# Tuning a nanobody against a Maribellus cyclase

The starting design is a 126-residue nanobody that sits across a helical patch and a neighbouring strand of a cyclase from Maribellus. The target sequence may represent just one domain.

Target: MIASFVKHKVDNFEAWKKVYEEFSKVRKEKGVIGASVLQEISDPETVIVVHEFDNLDVASRFFESEELKNAMKNAGVQGQPEIWIGNVKERTPF

Starting design: QVQLVESGGGPVEAGGSLRLSCAASGRTLGPNAMAWFRQAPGKEREFLSVLNLNDGRTSIADSVKGRFTMSRDPAKITVYLQMNGLKPEDTAVYYCAAAFFQIYSGPDNEELYRDWGQGTQVTVSS

Numbering runs sequentially along each chain, without an antibody scheme. All structures and effects on binding here are computed, with outcomes reflecting how a model judges the interface.

In the nanobody's CDR1 loop, Arg27 forms a salt bridge with target Glu66, Leu29 rests against target Leu68, Lys69 and Met72, and residues 30 to 32 hydrogen bond along target Gln80 to Ile83. In CDR3, Phe100 and Phe101 cover a largely hydrophobic surface, Gln102 pairs backbones with target Ile83, and Arg114 forms a salt bridge with target Asp57.

Each variant mutates the current lead, initially this design, and is compared with it.

## 1. What does G26A + P31F do in CDR1?

Prediction: The pair is strongly deleterious. Gly26 only grazes target Lys69, while Pro31's backbone hydrogen bonds to target Gln80. The variant cannot be placed reliably. Glycine and proline both shape loops, so either mutation might disturb CDR1.

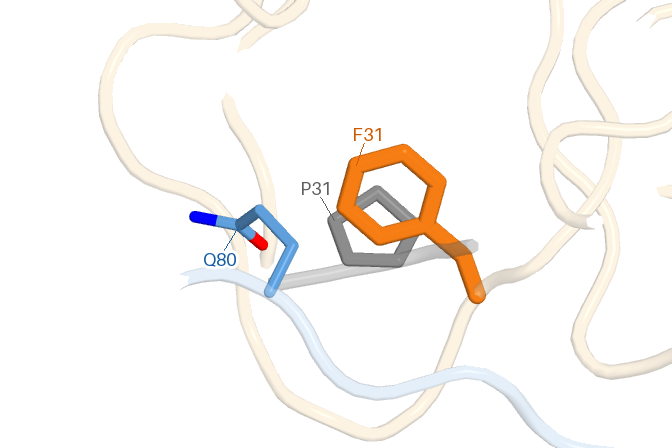
P31F beside target Gln80, with the old side chain gray, the new one orange and target residues blue. Dashes in these pictures mark polar contacts in a single prediction; the text follows the consensus of the predictions, so the two can differ.

## 2. How does F100I fare in CDR3?

Prediction: Affinity decreases sharply. The Phe100 ring lies against target Leu56, Ala59, Ser60, Phe63 and Ile85, and isoleucine retains only Phe63. Binder Arg114 also leaves target Leu56 and approaches the like-charged Arg61. A smaller, branched side chain probably fills this site poorly.

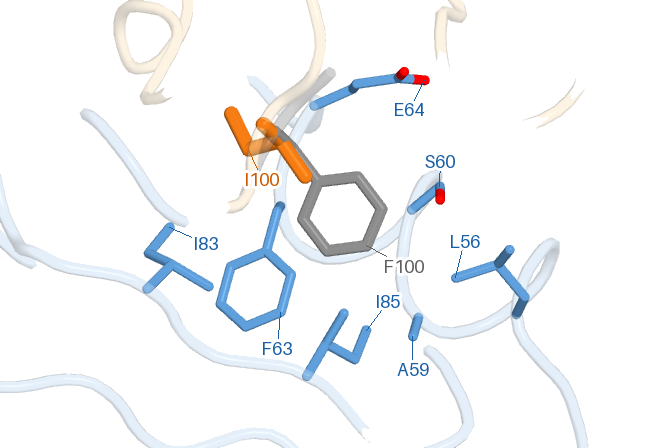
F100I among target Leu56, Ala59, Ser60, Phe63 and Ile85.

## 3. What happens with Q102F?

Prediction: The variant ranks worse. Phenylalanine keeps Gln102's backbone bond to target Ile83 and its contact with Trp84, and adds packing against Glu82 and Ile83. Binder Arg114, however, loses target Leu56. The contacts do not clearly explain the decline, though a polar side chain may suit this strand edge better.

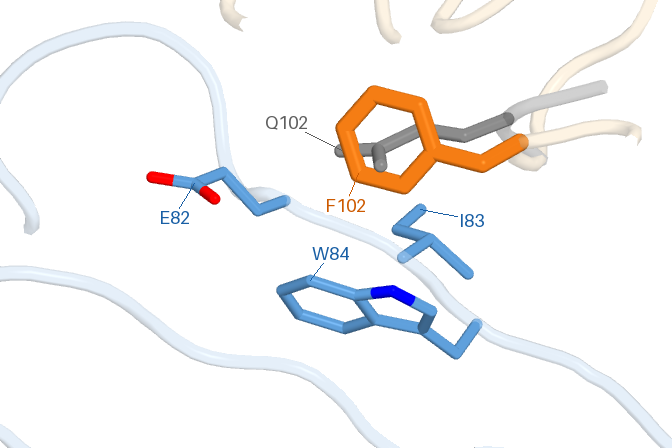
Q102F next to target Glu82, Ile83 and Trp84.

## 4. What is the effect of F101K?

Prediction: The mutation is highly damaging. Phe101 covers target Ile83 and Ile85, and with lysine the model finds no convincing arrangement. Putting a charge against these hydrophobic residues is probably costly.

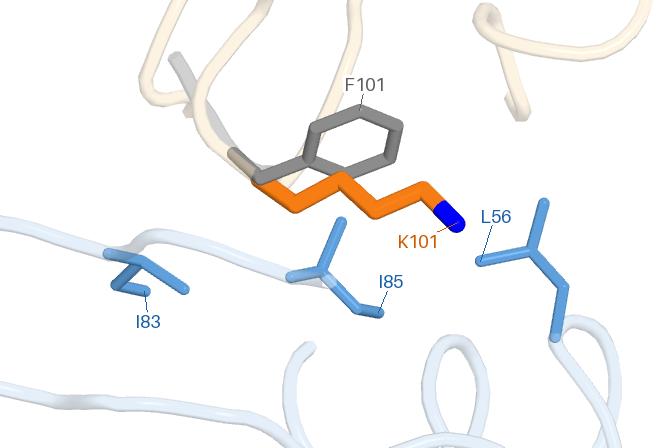
F101K laid onto the earlier design's pose, near target Leu56, Ile83 and Ile85.

## 5. How does G30N affect the interface?

Prediction: Affinity increases, and this variant becomes the current lead. Gly30's backbone hydrogen bond to target Gln80 gives way to a glancing contact from asparagine. That hardly explains the gain; replacing flexible glycine may steady CDR1.

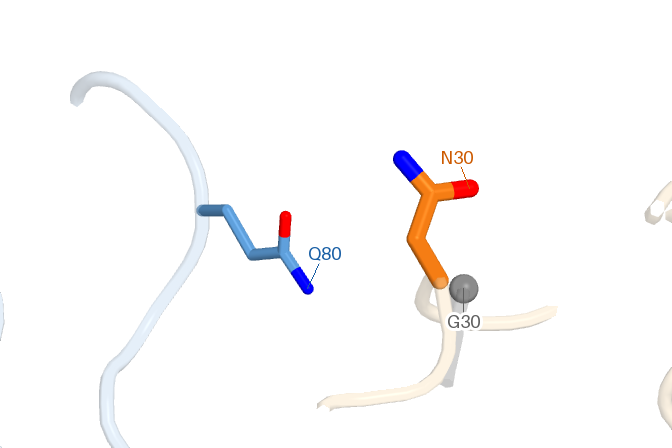
G30N alongside target Gln80.

## 6. What comes of N30S + L53N?

Prediction: Together they rank far worse. Ser30 restores a backbone bond to target Gln80, but binder Pro31 loses its own. In CDR2, Leu53 brushes Gln80, whereas asparagine makes no lasting contact. Binder Thr28 and Leu29 also lose target Ser65 and Leu68, respectively. CDR1 seems to shift, and either mutation could be responsible.

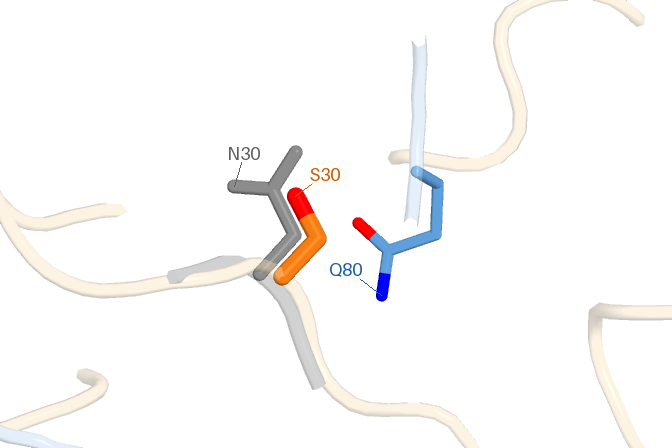
N30S beside target Gln80.

## 7. How does N32R play out?

Prediction: The mutation is beneficial, and it joins G30N in the current lead. Asn32 hydrogen bonds to the backbone of target Pro81 and Ile83. Arginine keeps the Pro81 bond and lies against both Gln80 and Ile83, while binder Gln102 picks up a further bond to the Ile83 backbone. The longer reach and rearranged bonding apparently outweigh losing the binder's Pro31 bond to Gln80 and Asn54 contact with Glu82.

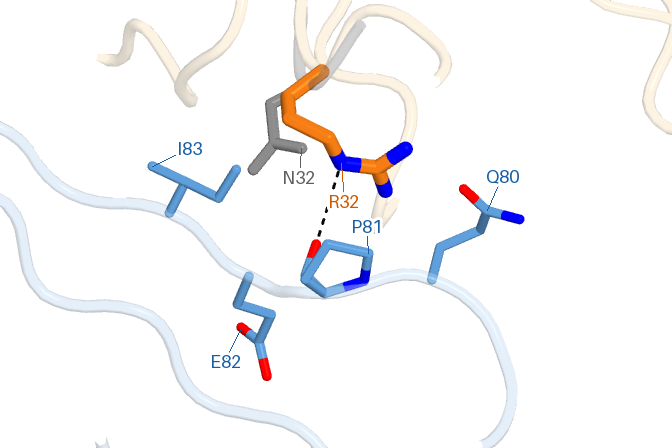
N32R along target Gln80, Pro81, Glu82 and Ile83.

## 8. Where does R27K + T28H rank?

Prediction: It ranks worse than the current lead. Lysine keeps the positive charge but loses Arg27's salt bridge to target Glu66, merely skimming Lys69. Histidine retains Thr28's contact with target Glu64 but drops Ser65 and a backbone bond to Lys69. Binder Leu29 also slips off target Leu68 and Lys69. A looser hold on the helix is plausible, but the two effects cannot be separated.

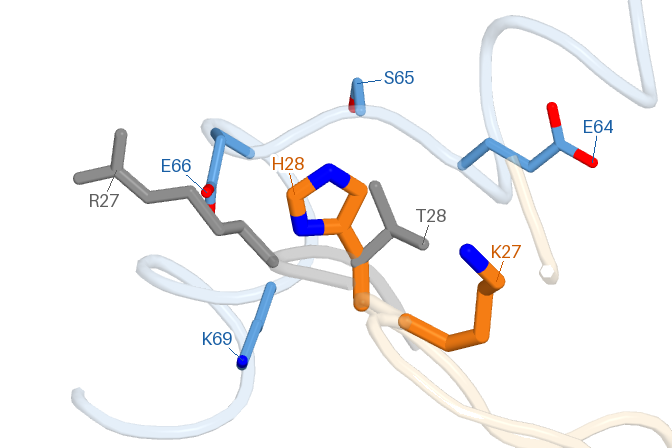
R27K + T28H facing target Glu64, Ser65, Glu66 and Lys69.

## 9. What follows from R32T + F101Y?

Prediction: Affinity is much lower, and no dependable binding geometry emerges. Threonine is probably too short to span target Gln80 to Ile83 as Arg32 does, while tyrosine brings a hydroxyl to Phe101's site over target Ile83 and Ile85. Either could account for the drop.

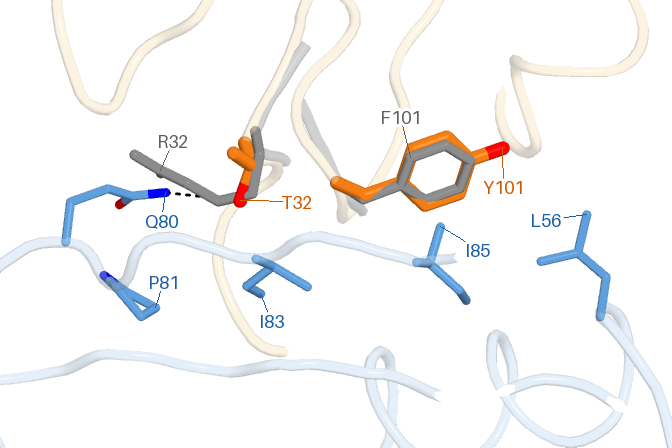
R32T + F101Y near target Gln80, Pro81, Ile83 and Ile85.

## 10. What does T28S + R114K change?

Prediction: The combination is advantageous, and both mutations enter the current lead. Ser28 keeps target Glu64 but gives up Thr28's contacts with Ser65 and Lys69. Lys114 preserves arginine's salt bridge to target Asp57 and its packing against Leu56 and Ser60. Meanwhile, binder Asn54 gains a hydrogen bond to target Glu82, and Phe101 reaches Leu56. The nanobody may be settling into a better fit, though neither mutation can be credited alone.

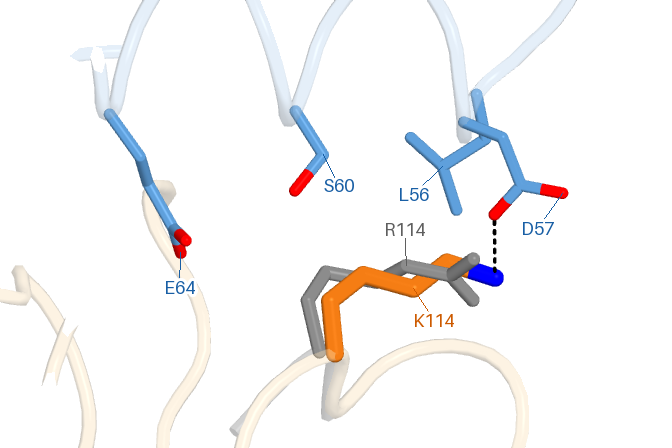
R114K by target Leu56, Asp57, Ser60 and Glu64.

## 11. How does F100I behave in this background?

Prediction: The variant ranks far worse. Isoleucine now touches target Ser60, Phe63, Glu64 and Ile85, but misses Leu56 and Ala59, which the ring reaches. Hydrophobicity alone appears insufficient here.

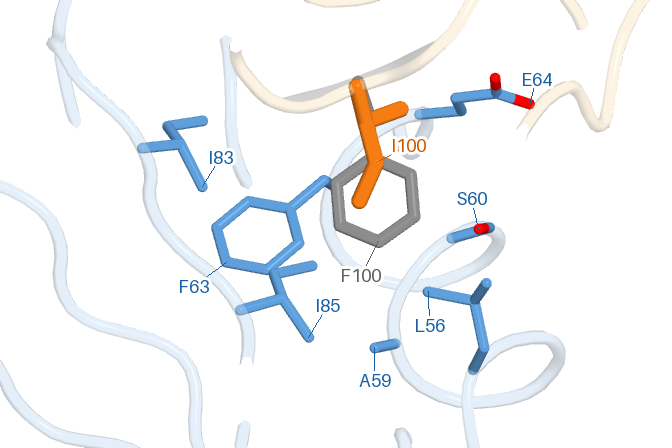
F100I with target Leu56, Ala59, Ser60, Phe63, Glu64 and Ile85.

## 12. What about F100N?

Prediction: Affinity decreases steeply, and the model cannot settle on a placement. A small polar amide is probably a poor substitute for the ring between target Leu56, Phe63 and Ile85.

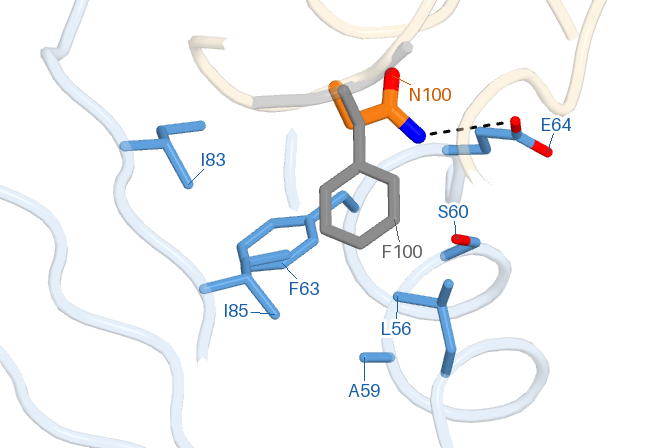
F100N amid target Leu56, Phe63 and Ile85.

## 13. What does D115G do in CDR3?

Prediction: The mutation is deleterious. Asp115 sits near target Glu64, and glycine removes that pairing of negative charges without making a stable contact of its own. Yet binder Phe101 loses target Leu56. Glycine may loosen CDR3 enough to outweigh any electrostatic relief.

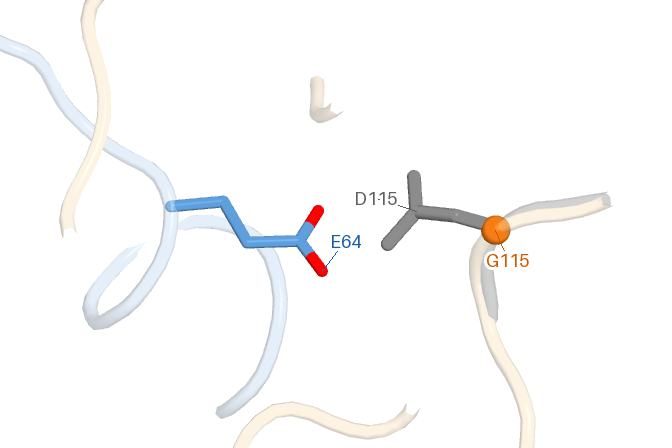
D115G opposite target Glu64.

## 14. How does L29A + L112T compare?

Prediction: This pair is severely damaging, leaving the docking uncertain. Alanine removes most of the Leu29 side chain that nestles against target Leu68, Lys69 and Met72, while Leu112 in CDR3 only brushes target Leu56. L29A is the likelier cause, but Leu112 could also support its own loop.

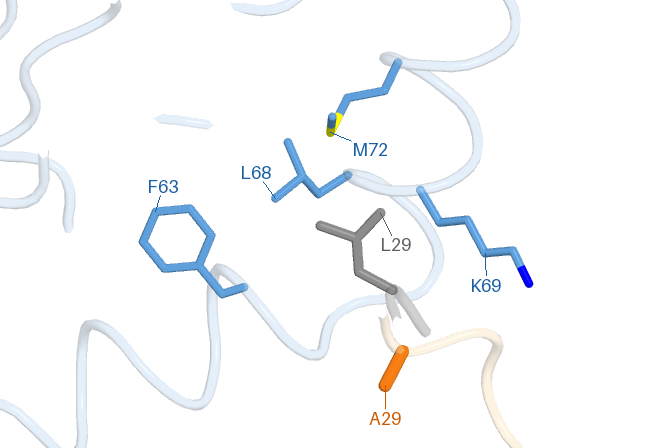
L29A laid onto the earlier design's pose, with target Phe63, Leu68, Lys69 and Met72.

## 15. What is the outcome of F100Y?

Prediction: Affinity is far lower, with no trustworthy model of the complex. Tyrosine adds just a hydroxyl to Phe100. The site bounded by target Leu56, Ala59, Phe63 and Ile85 may lack room or a hydrogen-bond partner for it.

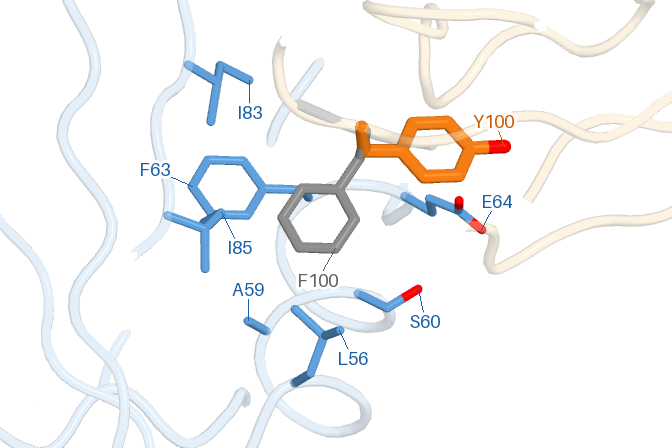
F100Y laid onto the earlier design's pose, among target Leu56, Ala59, Phe63 and Ile85.

## 16. Where does N30E land?

Prediction: The mutation is neutral, so the current lead keeps Asn30. Glutamate leans against target Gln80 just as asparagine does, although binder Asn54 loses its bond to target Glu82. The position seems to accept either an amide or an acid.

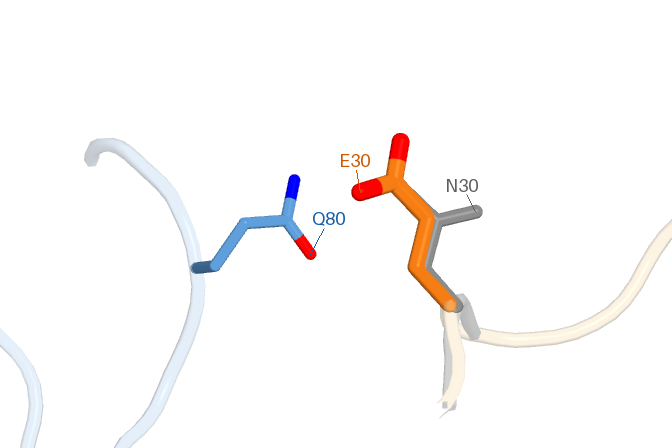
N30E next to target Gln80.

## 17. What results from R27T + R32K?

Prediction: The pair is strongly deleterious. Thr27 loses arginine's salt bridge to target Glu66 and finds no steady partner. Lys32 keeps the bond to the target Pro81 backbone and the Ile83 contact, and hydrogen bonds to Gln80. Binder Leu29 moves from target Leu68 and Lys69 toward Phe63 and Pro81. The pattern points toward R27T, though neither mutation is tested alone.

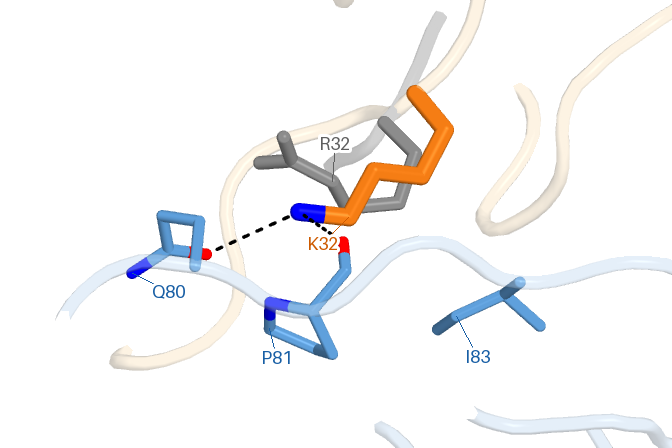
R32K along target Gln80, Pro81 and Ile83.

## What this target wants from a binder

The best design is variant 10, which carries T28S + G30N + N32R + R114K. It ranks far better than the start, and its interface is modelled with confidence.

Final design: QVQLVESGGGPVEAGGSLRLSCAASGRSLNPRAMAWFRQAPGKEREFLSVLNLNDGRTSIADSVKGRFTMSRDPAKITVYLQMNGLKPEDTAVYYCAAAFFQIYSGPDNEELYKDWGQGTQVTVSS

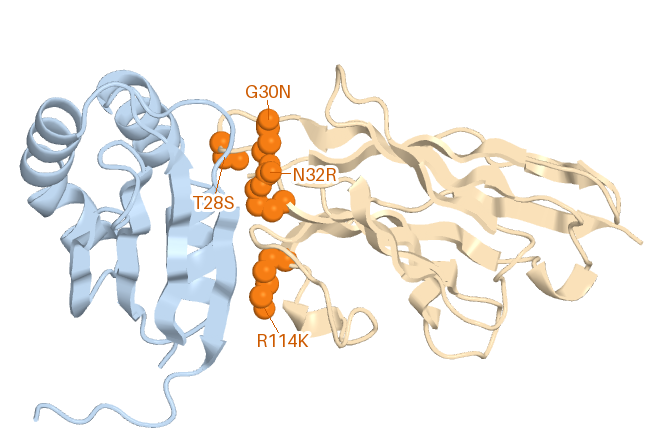
The whole final complex, with the target pale blue, the binder pale orange and side chains that differ from the start as orange spheres.

The predictions most clearly favor phenylalanine at binder position 100, against target Leu56, Ala59, Ser60, Phe63 and Ile85. Isoleucine, asparagine and even tyrosine all rank far worse. They also favor keeping Phe101 over target Ile83 and Ile85, with lysine a poor replacement.

Along target Gln80 to Ile83, the preferred side chains are polar: asparagine or glutamate at binder position 30, a long arginine at 32, and glutamine rather than phenylalanine at 102.

Against the target's helices, the predictions favor Arg27 facing Glu66, hydrophobic Leu29 beside Leu68 and Met72, small Ser28 by Glu64, and a positive residue at 114 facing Asp57. These preferences are less certain because they come from paired mutations.

Finally, the predictions argue against glycine at binder position 115, even though it removes an apparent charge conflict, and against replacing the loop residues Gly26 and Pro31 together.